The target was an FHA domain-containing protein from Pseudomonadota.

Target sequence: MASLSQLVDSVVVTTFEVDKPEVRVGRRADNDIRIDEISVSGHHALIECVANAYLEGTVDYYITDRSSTNGTFVNDLRISDRQRLNSGDRVRIGWNEFRFVDEDESAMEKTAYILD

Starting nanobody, numbered sequentially along the chain: QVQLQESGGGLVQAGGSLRLSCTVSGRTSSRYATGWFRQAAGKGREFVAAMSWDSGRTYHTDSVKGRFTISKDSAKNTMYLQMNSLKPEDTAVYYCAHISDGADSEDDDPKYNWGQGTQVTVSS

Here is the predicted structure of the unmutated complex.
Amino acid sequence: MASLSQLVDSVVVTTFEVDKPEVRVGRRADNDIRIDEISVSGHHALIECVANAYLEGTVDYYITDRSSTNGTFVNDLRISDRQRLNSGDRVRIGWNEFRFVDEDESAMEKTAYILD
Amino acid sequence: QVQLQESGGGLVQAGGSLRLSCTVSGRTSSRYATGWFRQAAGKGREFVAAMSWDSGRTYHTDSVKGRFTISKDSAKNTMYLQMNSLKPEDTAVYYCAHISDGADSEDDDPKYNWGQGTQVTVSS
Repeated sequence: MASLSQLVDSVVVTTFEVDKPEVRVGRRADNDIRIDEISVSGHHALIECVANAYLEGTVDYYITDRSSTNGTFVNDLRISDRQRLNSGDRVRIGWNEFRFVDEDESAMEKTAYILD
Repeated sequence: QVQLQESGGGLVQAGGSLRLSCTVSGRTSSRYATGWFRQAAGKGREFVAAMSWDSGRTYHTDSVKGRFTISKDSAKNTMYLQMNSLKPEDTAVYYCAHISDGADSEDDDPKYNWGQGTQVTVSS
């Protein structure tokens, strides 16, 4: 499962589940993740969960900026195209900082090290 | 119409401090923020820090956390940016901005009014 945890001064204050094929992020109430903060556009970003063709039961996550005023950032870089999210990535929506966690990705990384 | 006046820029040595001021006048919405953005030569304008005027909640970009502090004097309608431990990479034109939430529209996108900017130069 995946989550997006809001950070204030490096402390988690709220955690949102990323549990739908399309998770809409924005200030308006019709978003799946609502961030009611002035720097956030009404329809700010979209997170997509795409089934992995090689590893049944796993998903890959992507984020797209929806022409927001203040931008969407992954690891301090403003995204312009669909961007893959990896576990541990820092995501910023306007002025709001988040950490993305994908527990399935973490488990797969550990499996890859078993080759020895 | 919202008007913004910045002051406090200048030349300072690395490790030094400056305090920027931004006075807001004119008609404002009931919900707004005042913030600082900066633009280094040859680069785009980037977010530095902001404060929600009604709640006092503050926001800082990672590169300035722990070094810059945003505050306000509500009686003077003035926001301050205290900049400590300045580094050469902090050199930029600093712009004050008034940001409203754009309520009452389908887009609800933030709307900006900008100041004229004040130069901050940090020498090594």

All structures and binding effects described here were predicted by computation, and none was measured in the laboratory.

Adding D101L+P110Y to the binder's CDR3 was predicted to make binding little different. D101 had formed a salt bridge and a backbone hydrogen bond with target R27, whereas leucine only packed against R27 and I38. P110 had rested on target S39, V40, S41 and T69. Tyrosine kept T69 and hydrogen-bonded to R27 and the backbone of I38 and V40, while binder D108 switched its salt bridge from target R28 to R27. Gains and losses may have balanced, and the starting design remained the parent.

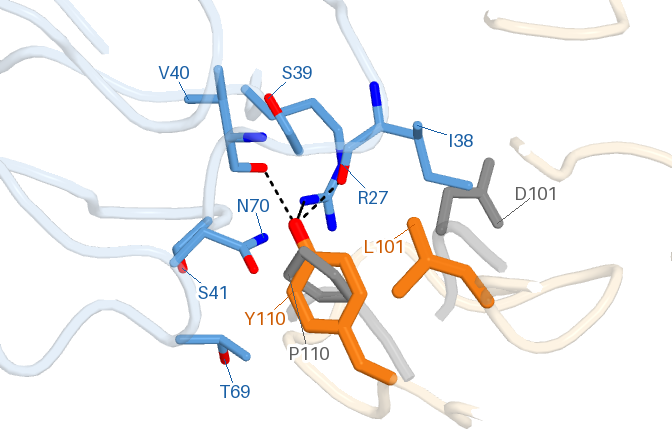
D101L+P110Y near target R27, I38, V40 and T69, with old side chains gray, new ones orange and target residues blue. Dashes in these pictures mark polar contacts in a single prediction; the text follows the consensus of the predictions, so the two can differ.

Taken together, D108F+Y112P in CDR3 appeared to disfavor binding in the model. Phenylalanine still lay against target R28 but lacked the aspartate's salt bridge to it and backbone hydrogen bond to R27. Proline gave up the tyrosine's packing on target T69 and N70 and its hydrogen bond to N70. Either loss could have been responsible.

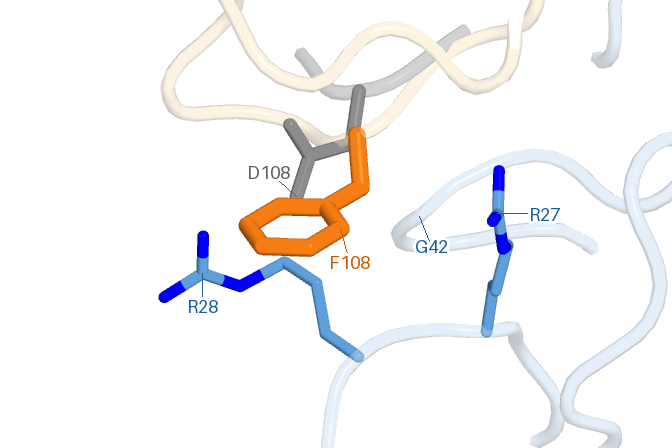
D108F beside target R27, R28 and G42.

Once P110Y+Y112L was in the sequence, predicted affinity was much lower. Both original CDR3 residues had touched target T69, and without them the binder could not be placed reliably. Since P110Y had been tolerated alongside D101L, suspicion fell on the loss of Y112, although this candidate did not separate the substitutions.

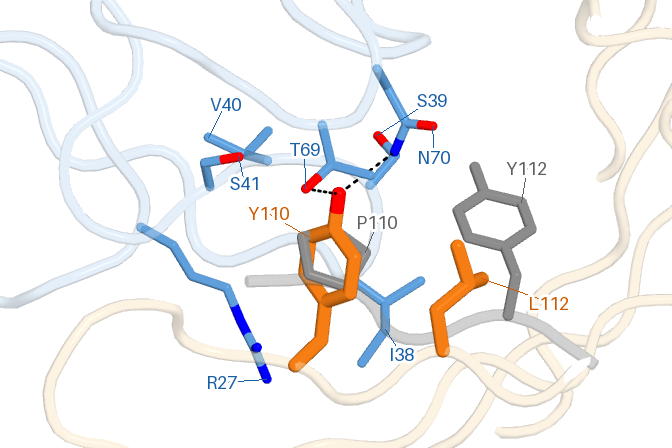
P110Y+Y112L with target S39, V40, T69 and N70.

Adding P110K was expected to weaken binding. Of the proline's target partners, lysine kept only S39, and it brought a positive charge close to target R27. Binder D108 also lost its backbone hydrogen bond to R27 and its salt bridge to R28. Because tyrosine had been accommodated here in one pairing, charge repulsion and poorer packing were likelier causes than size alone.

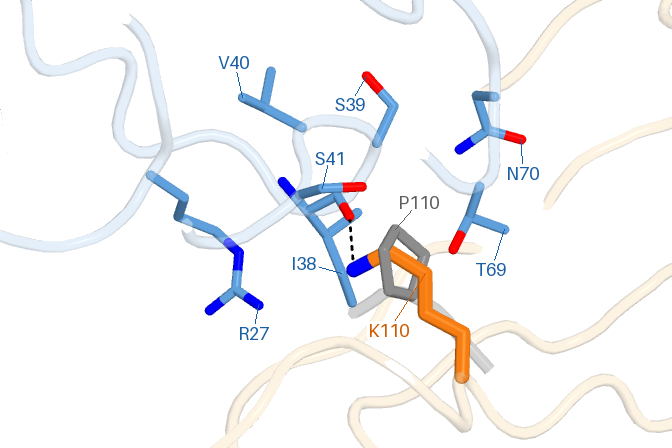
P110K near target R27, S39, V40 and S41.

As a pair, A103D+D109E in CDR3 appeared to favor binding in the prediction. A103 had made no lasting contact, but aspartate formed salt bridges with target R27 and R28, despite lying near the like-charged target D36. D109 had hydrogen-bonded to target S41 and the G42 backbone. The longer glutamate kept S41 and reached both the side chain and backbone of T69. Charge complementarity and added reach could each have helped, and this candidate became the parent.

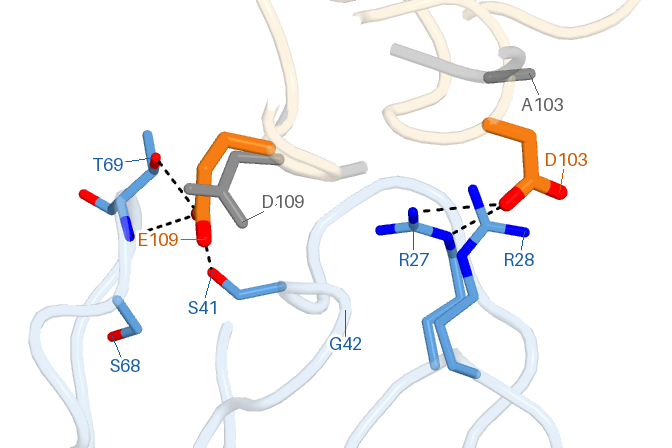
A103D+D109E with target R27, R28, S41 and T69.

With D54N in the sequence, computed affinity was essentially unchanged. Neither the acid nor the amide at this CDR2 position made steady contact with the target, which probably explained why the charge mattered so little. The parent was kept.

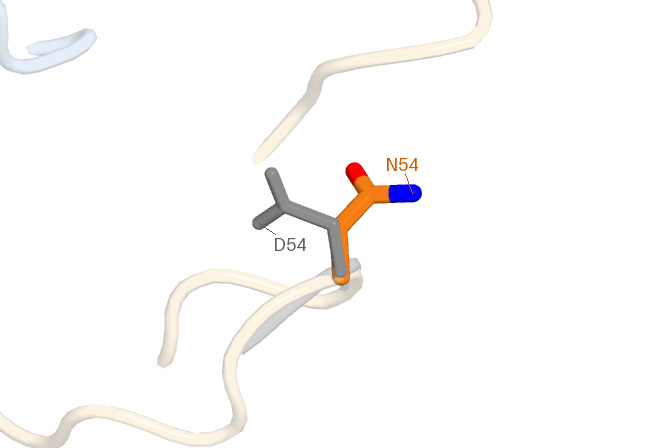
D54N, with no target residue close enough to be drawn.

Adding S100M+Y112V to CDR3 was predicted to make binding weaker. Methionine, like serine, only grazed target I38. Valine, short and without a hydroxyl, scarcely reached target T69 and lost the tyrosine's contacts with N70. Binder D101 and D108 also lost their salt bridges to target R27. The direct losses pointed to position 112, though a cost from methionine could not be excluded.

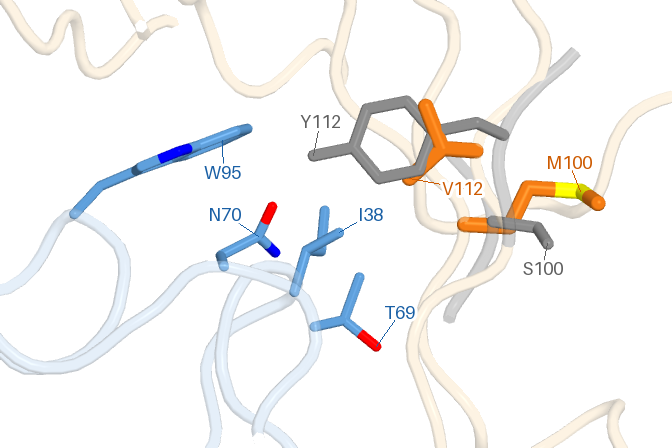
S100M+Y112V near target I38, T69 and N70.

In combination, R31Y+E109S appeared to disfavor modelled binding. In CDR1, tyrosine preserved the arginine's packing on target I38 and removed a positive charge near R27, but forfeited the salt bridge to D36. In CDR3, serine seemed too short to maintain the glutamate's hydrogen bonds to target S41 and T69. Salt bridges from binder D103 and D108 to target R27 disappeared as well.

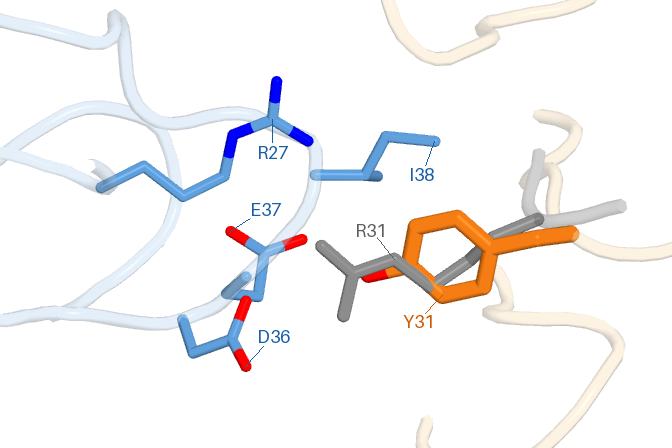
R31Y beside target R27, D36 and I38.

Once Y59I+Y112L was present, expected affinity fell sharply, and the model found no dependable binding arrangement. Y59 in CDR2 had packed against target E37 and W95, and Y112 against T69 and N70. Branched aliphatic side chains may have been poor substitutes for these broad, hydroxyl-bearing rings. Y112L had now featured in both steep declines, though never alone.

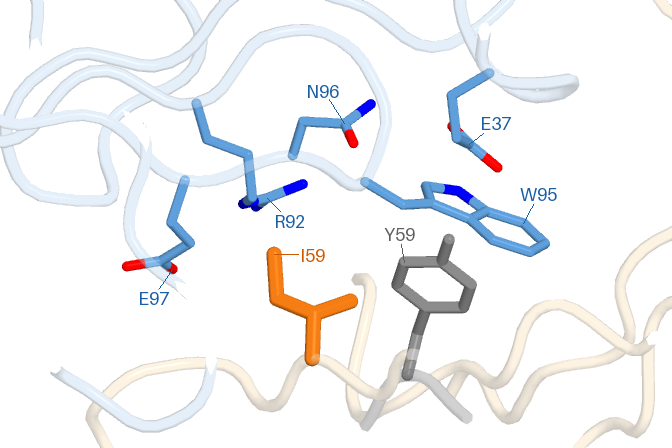
Y59I with target E37, W95 and N96.

Adding I99V to CDR3 was predicted to tighten binding. Valine, one carbon smaller, packed against target I38 and W95 just as isoleucine had, while binder A33 lost its contact with I38. The contacts did not explain the gain, although a smaller residue may have fitted this hydrophobic patch more easily. This candidate became the parent.

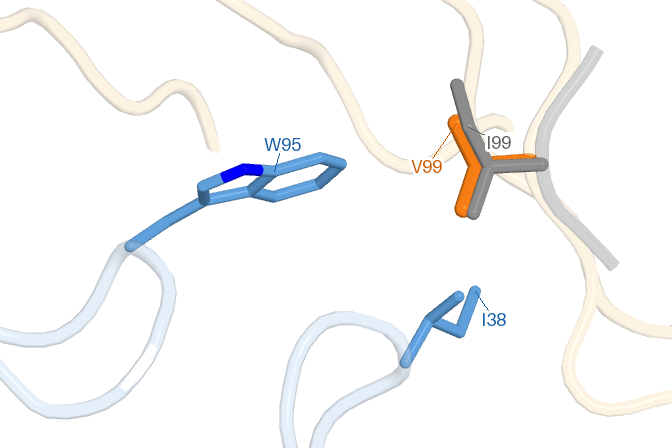
I99V against target I38 and W95.

Taken on its own, K111Y appeared to be binding-neutral in the computation. Although it lay between CDR3 residues that touched the target, position 111 made no stable contact as lysine or tyrosine. Contacts shifted elsewhere, with binder R31 and V99 leaving target I38, but with little net effect. The parent stayed.

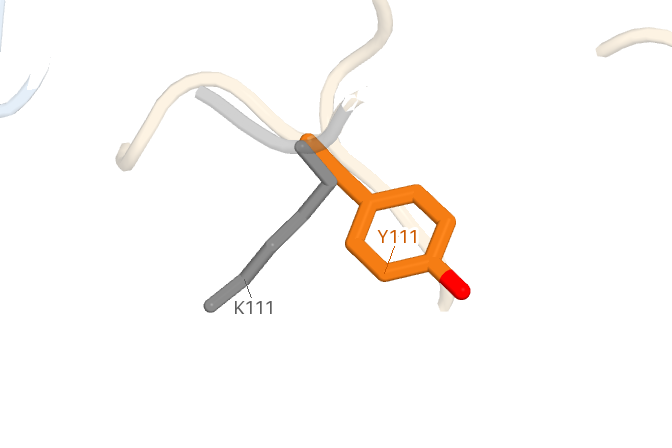
K111Y, with no target residue within drawing distance.

With R57F+D108E in place, predicted affinity was lower. R57 in CDR2 had brushed target Q6, V8 and N96, and phenylalanine made no steady contact. Glutamate at 108 preserved the salt bridge to target R28 and the backbone hydrogen bonds to R27 and G42, but not the salt bridge to R27. The longer acid may have suited the arginine pair less well, though R57F could equally have contributed.

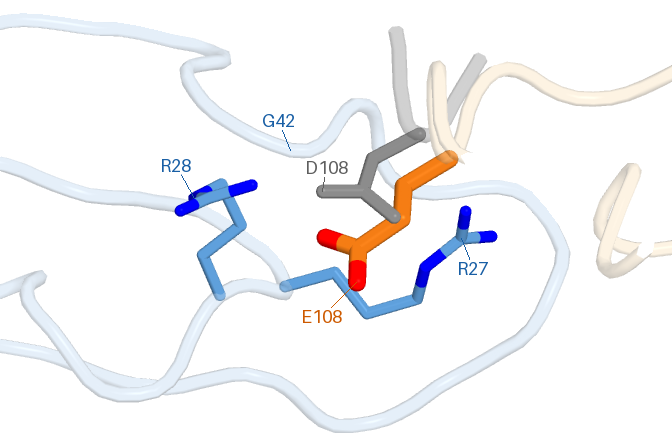
D108E beside target R27, R28 and G42.

Adding V99I+E109N was expected to make binding weaker. The restored isoleucine packed on target W95 but missed I38. Asparagine, shorter than glutamate and uncharged, exchanged the hydrogen bonds to target S41 and T69 for one to the G42 backbone, much as the original aspartate had bonded there. Undoing the favorable I99V probably accounted for some of the decline, and lost reach at 109 may have added to it.

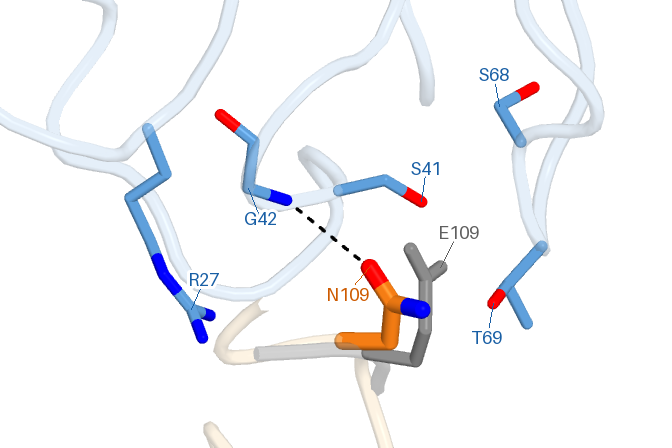
E109N near target S41, G42 and T69.

Jointly, T34I+S52D appeared to favor binding in the model. Position 34 in CDR1 had no steady target contact before or after, and position 52 in CDR2 only skimmed target I38 as either residue. Binder R31 no longer sat close to the like-charged target R27, which may have eased repulsion, but the substituted residues' own contacts offered no explanation. Both substitutions were carried into the new parent.

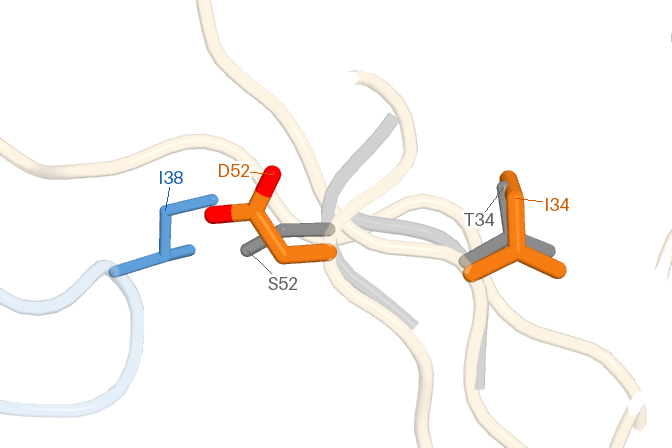
T34I+S52D with target I38.

Once R31G was in the sequence, computed affinity was lower. Arginine had packed on target D36 and I38, formed a salt bridge with D36 and hydrogen-bonded to its backbone. Glycine retained only a faint contact with I38. Binder D101 gained a salt bridge to target R27 as D103 lost its own. This single substitution suggested, in agreement with the candidate carrying R31Y, that a long, positive side chain suited D36.

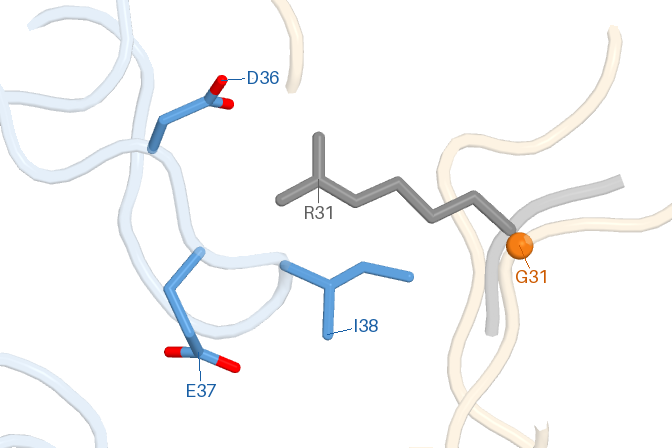
R31G beside target D36, E37 and I38.

Adding D54N+E106D was predicted to leave binding about the same. Neither position 54 in CDR2 nor 106 in CDR3 engaged the target steadily, before or after. Conservative changes away from the contact surface apparently mattered little, and the parent was retained.

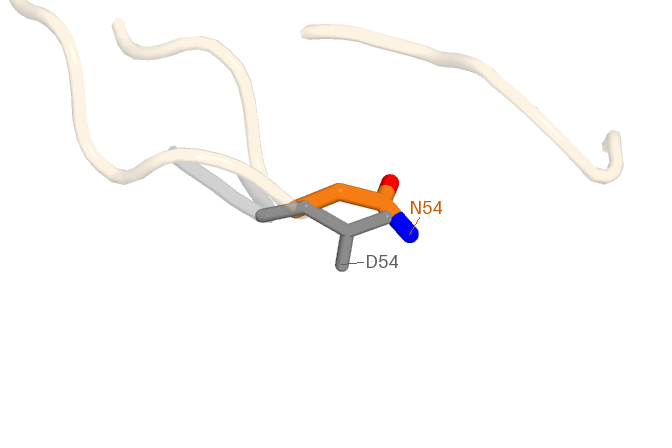
D54N, with no target residue near enough to appear.

Considered together, Y59L+S100D appeared to disfavor predicted binding. Leucine still packed against target E37 and W95, and aspartate, like serine, barely reached I38. Binder R31 lost its packing on target D36, while new contacts formed elsewhere. The cause was unclear: leucine may have covered W95 less well than an aromatic ring, or another charge may have unsettled the already acidic CDR3.

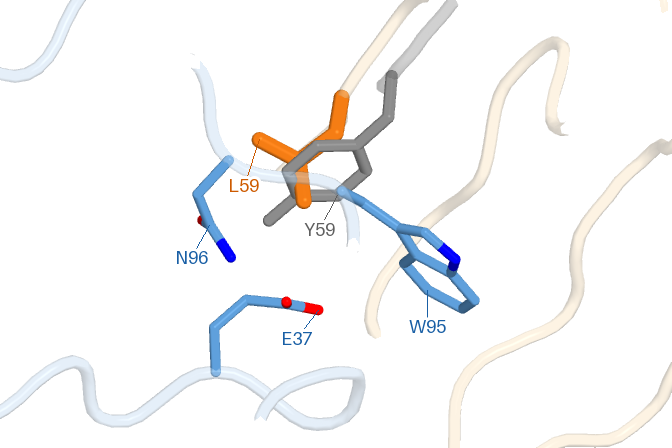
Y59L against target E37, W95 and N96.

The best design therefore carried T34I+S52D+I99V+A103D+D109E. It was predicted to bind far better than the starting nanobody, with moderate confidence in the modelled interface.

Final sequence: QVQLQESGGGLVQAGGSLRLSCTVSGRTSSRYAIGWFRQAAGKGREFVAAMDWDSGRTYHTDSVKGRFTISKDSAKNTMYLQMNSLKPEDTAVYYCAHVSDGDDSEDDEPKYNWGQGTQVTVSS

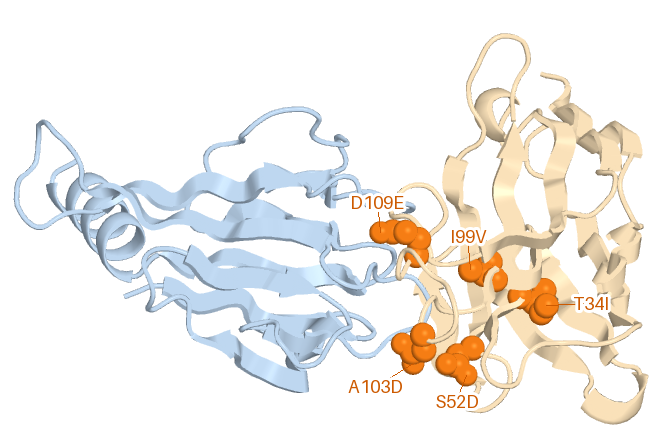
The whole final complex, with the target pale blue, the binder pale orange and side chains that differ from the start shown as orange spheres.

The predictions favored a binder that met the target's basic patch, R27 and R28, with acids, notably aspartates at 103 and 108. The acid at 101 was replaceable when tyrosine at 110 also bonded to R27. Target D36 favored arginine at binder position 31. The target's hydrophobic I38 and W95 were covered by binder A33 and V99, with F47, A50 and Y59 also on W95, and valine was preferred to isoleucine at 99. The target's polar loops favored a long hydrogen-bond acceptor, glutamate, at 109 for S41 and T69, proline at 110 against S39, V40 and T69, and tyrosine at 112 for T69 and N70. Binder framework residues D62 and K65 paired with target R90 and E97 but were never varied.

The predictions argued against lysine at 110 and removal of the side chain at 31. With less certainty, because those substitutions came in pairs, they also disfavored shortening 109, replacing D108, or trading the tyrosines at 59 and 112 for aliphatic residues. Binder positions 54, 106 and 111 tolerated the changes tried, while the gain from I34 with D52 suggested that residues at or beyond the edge of the interface could still matter.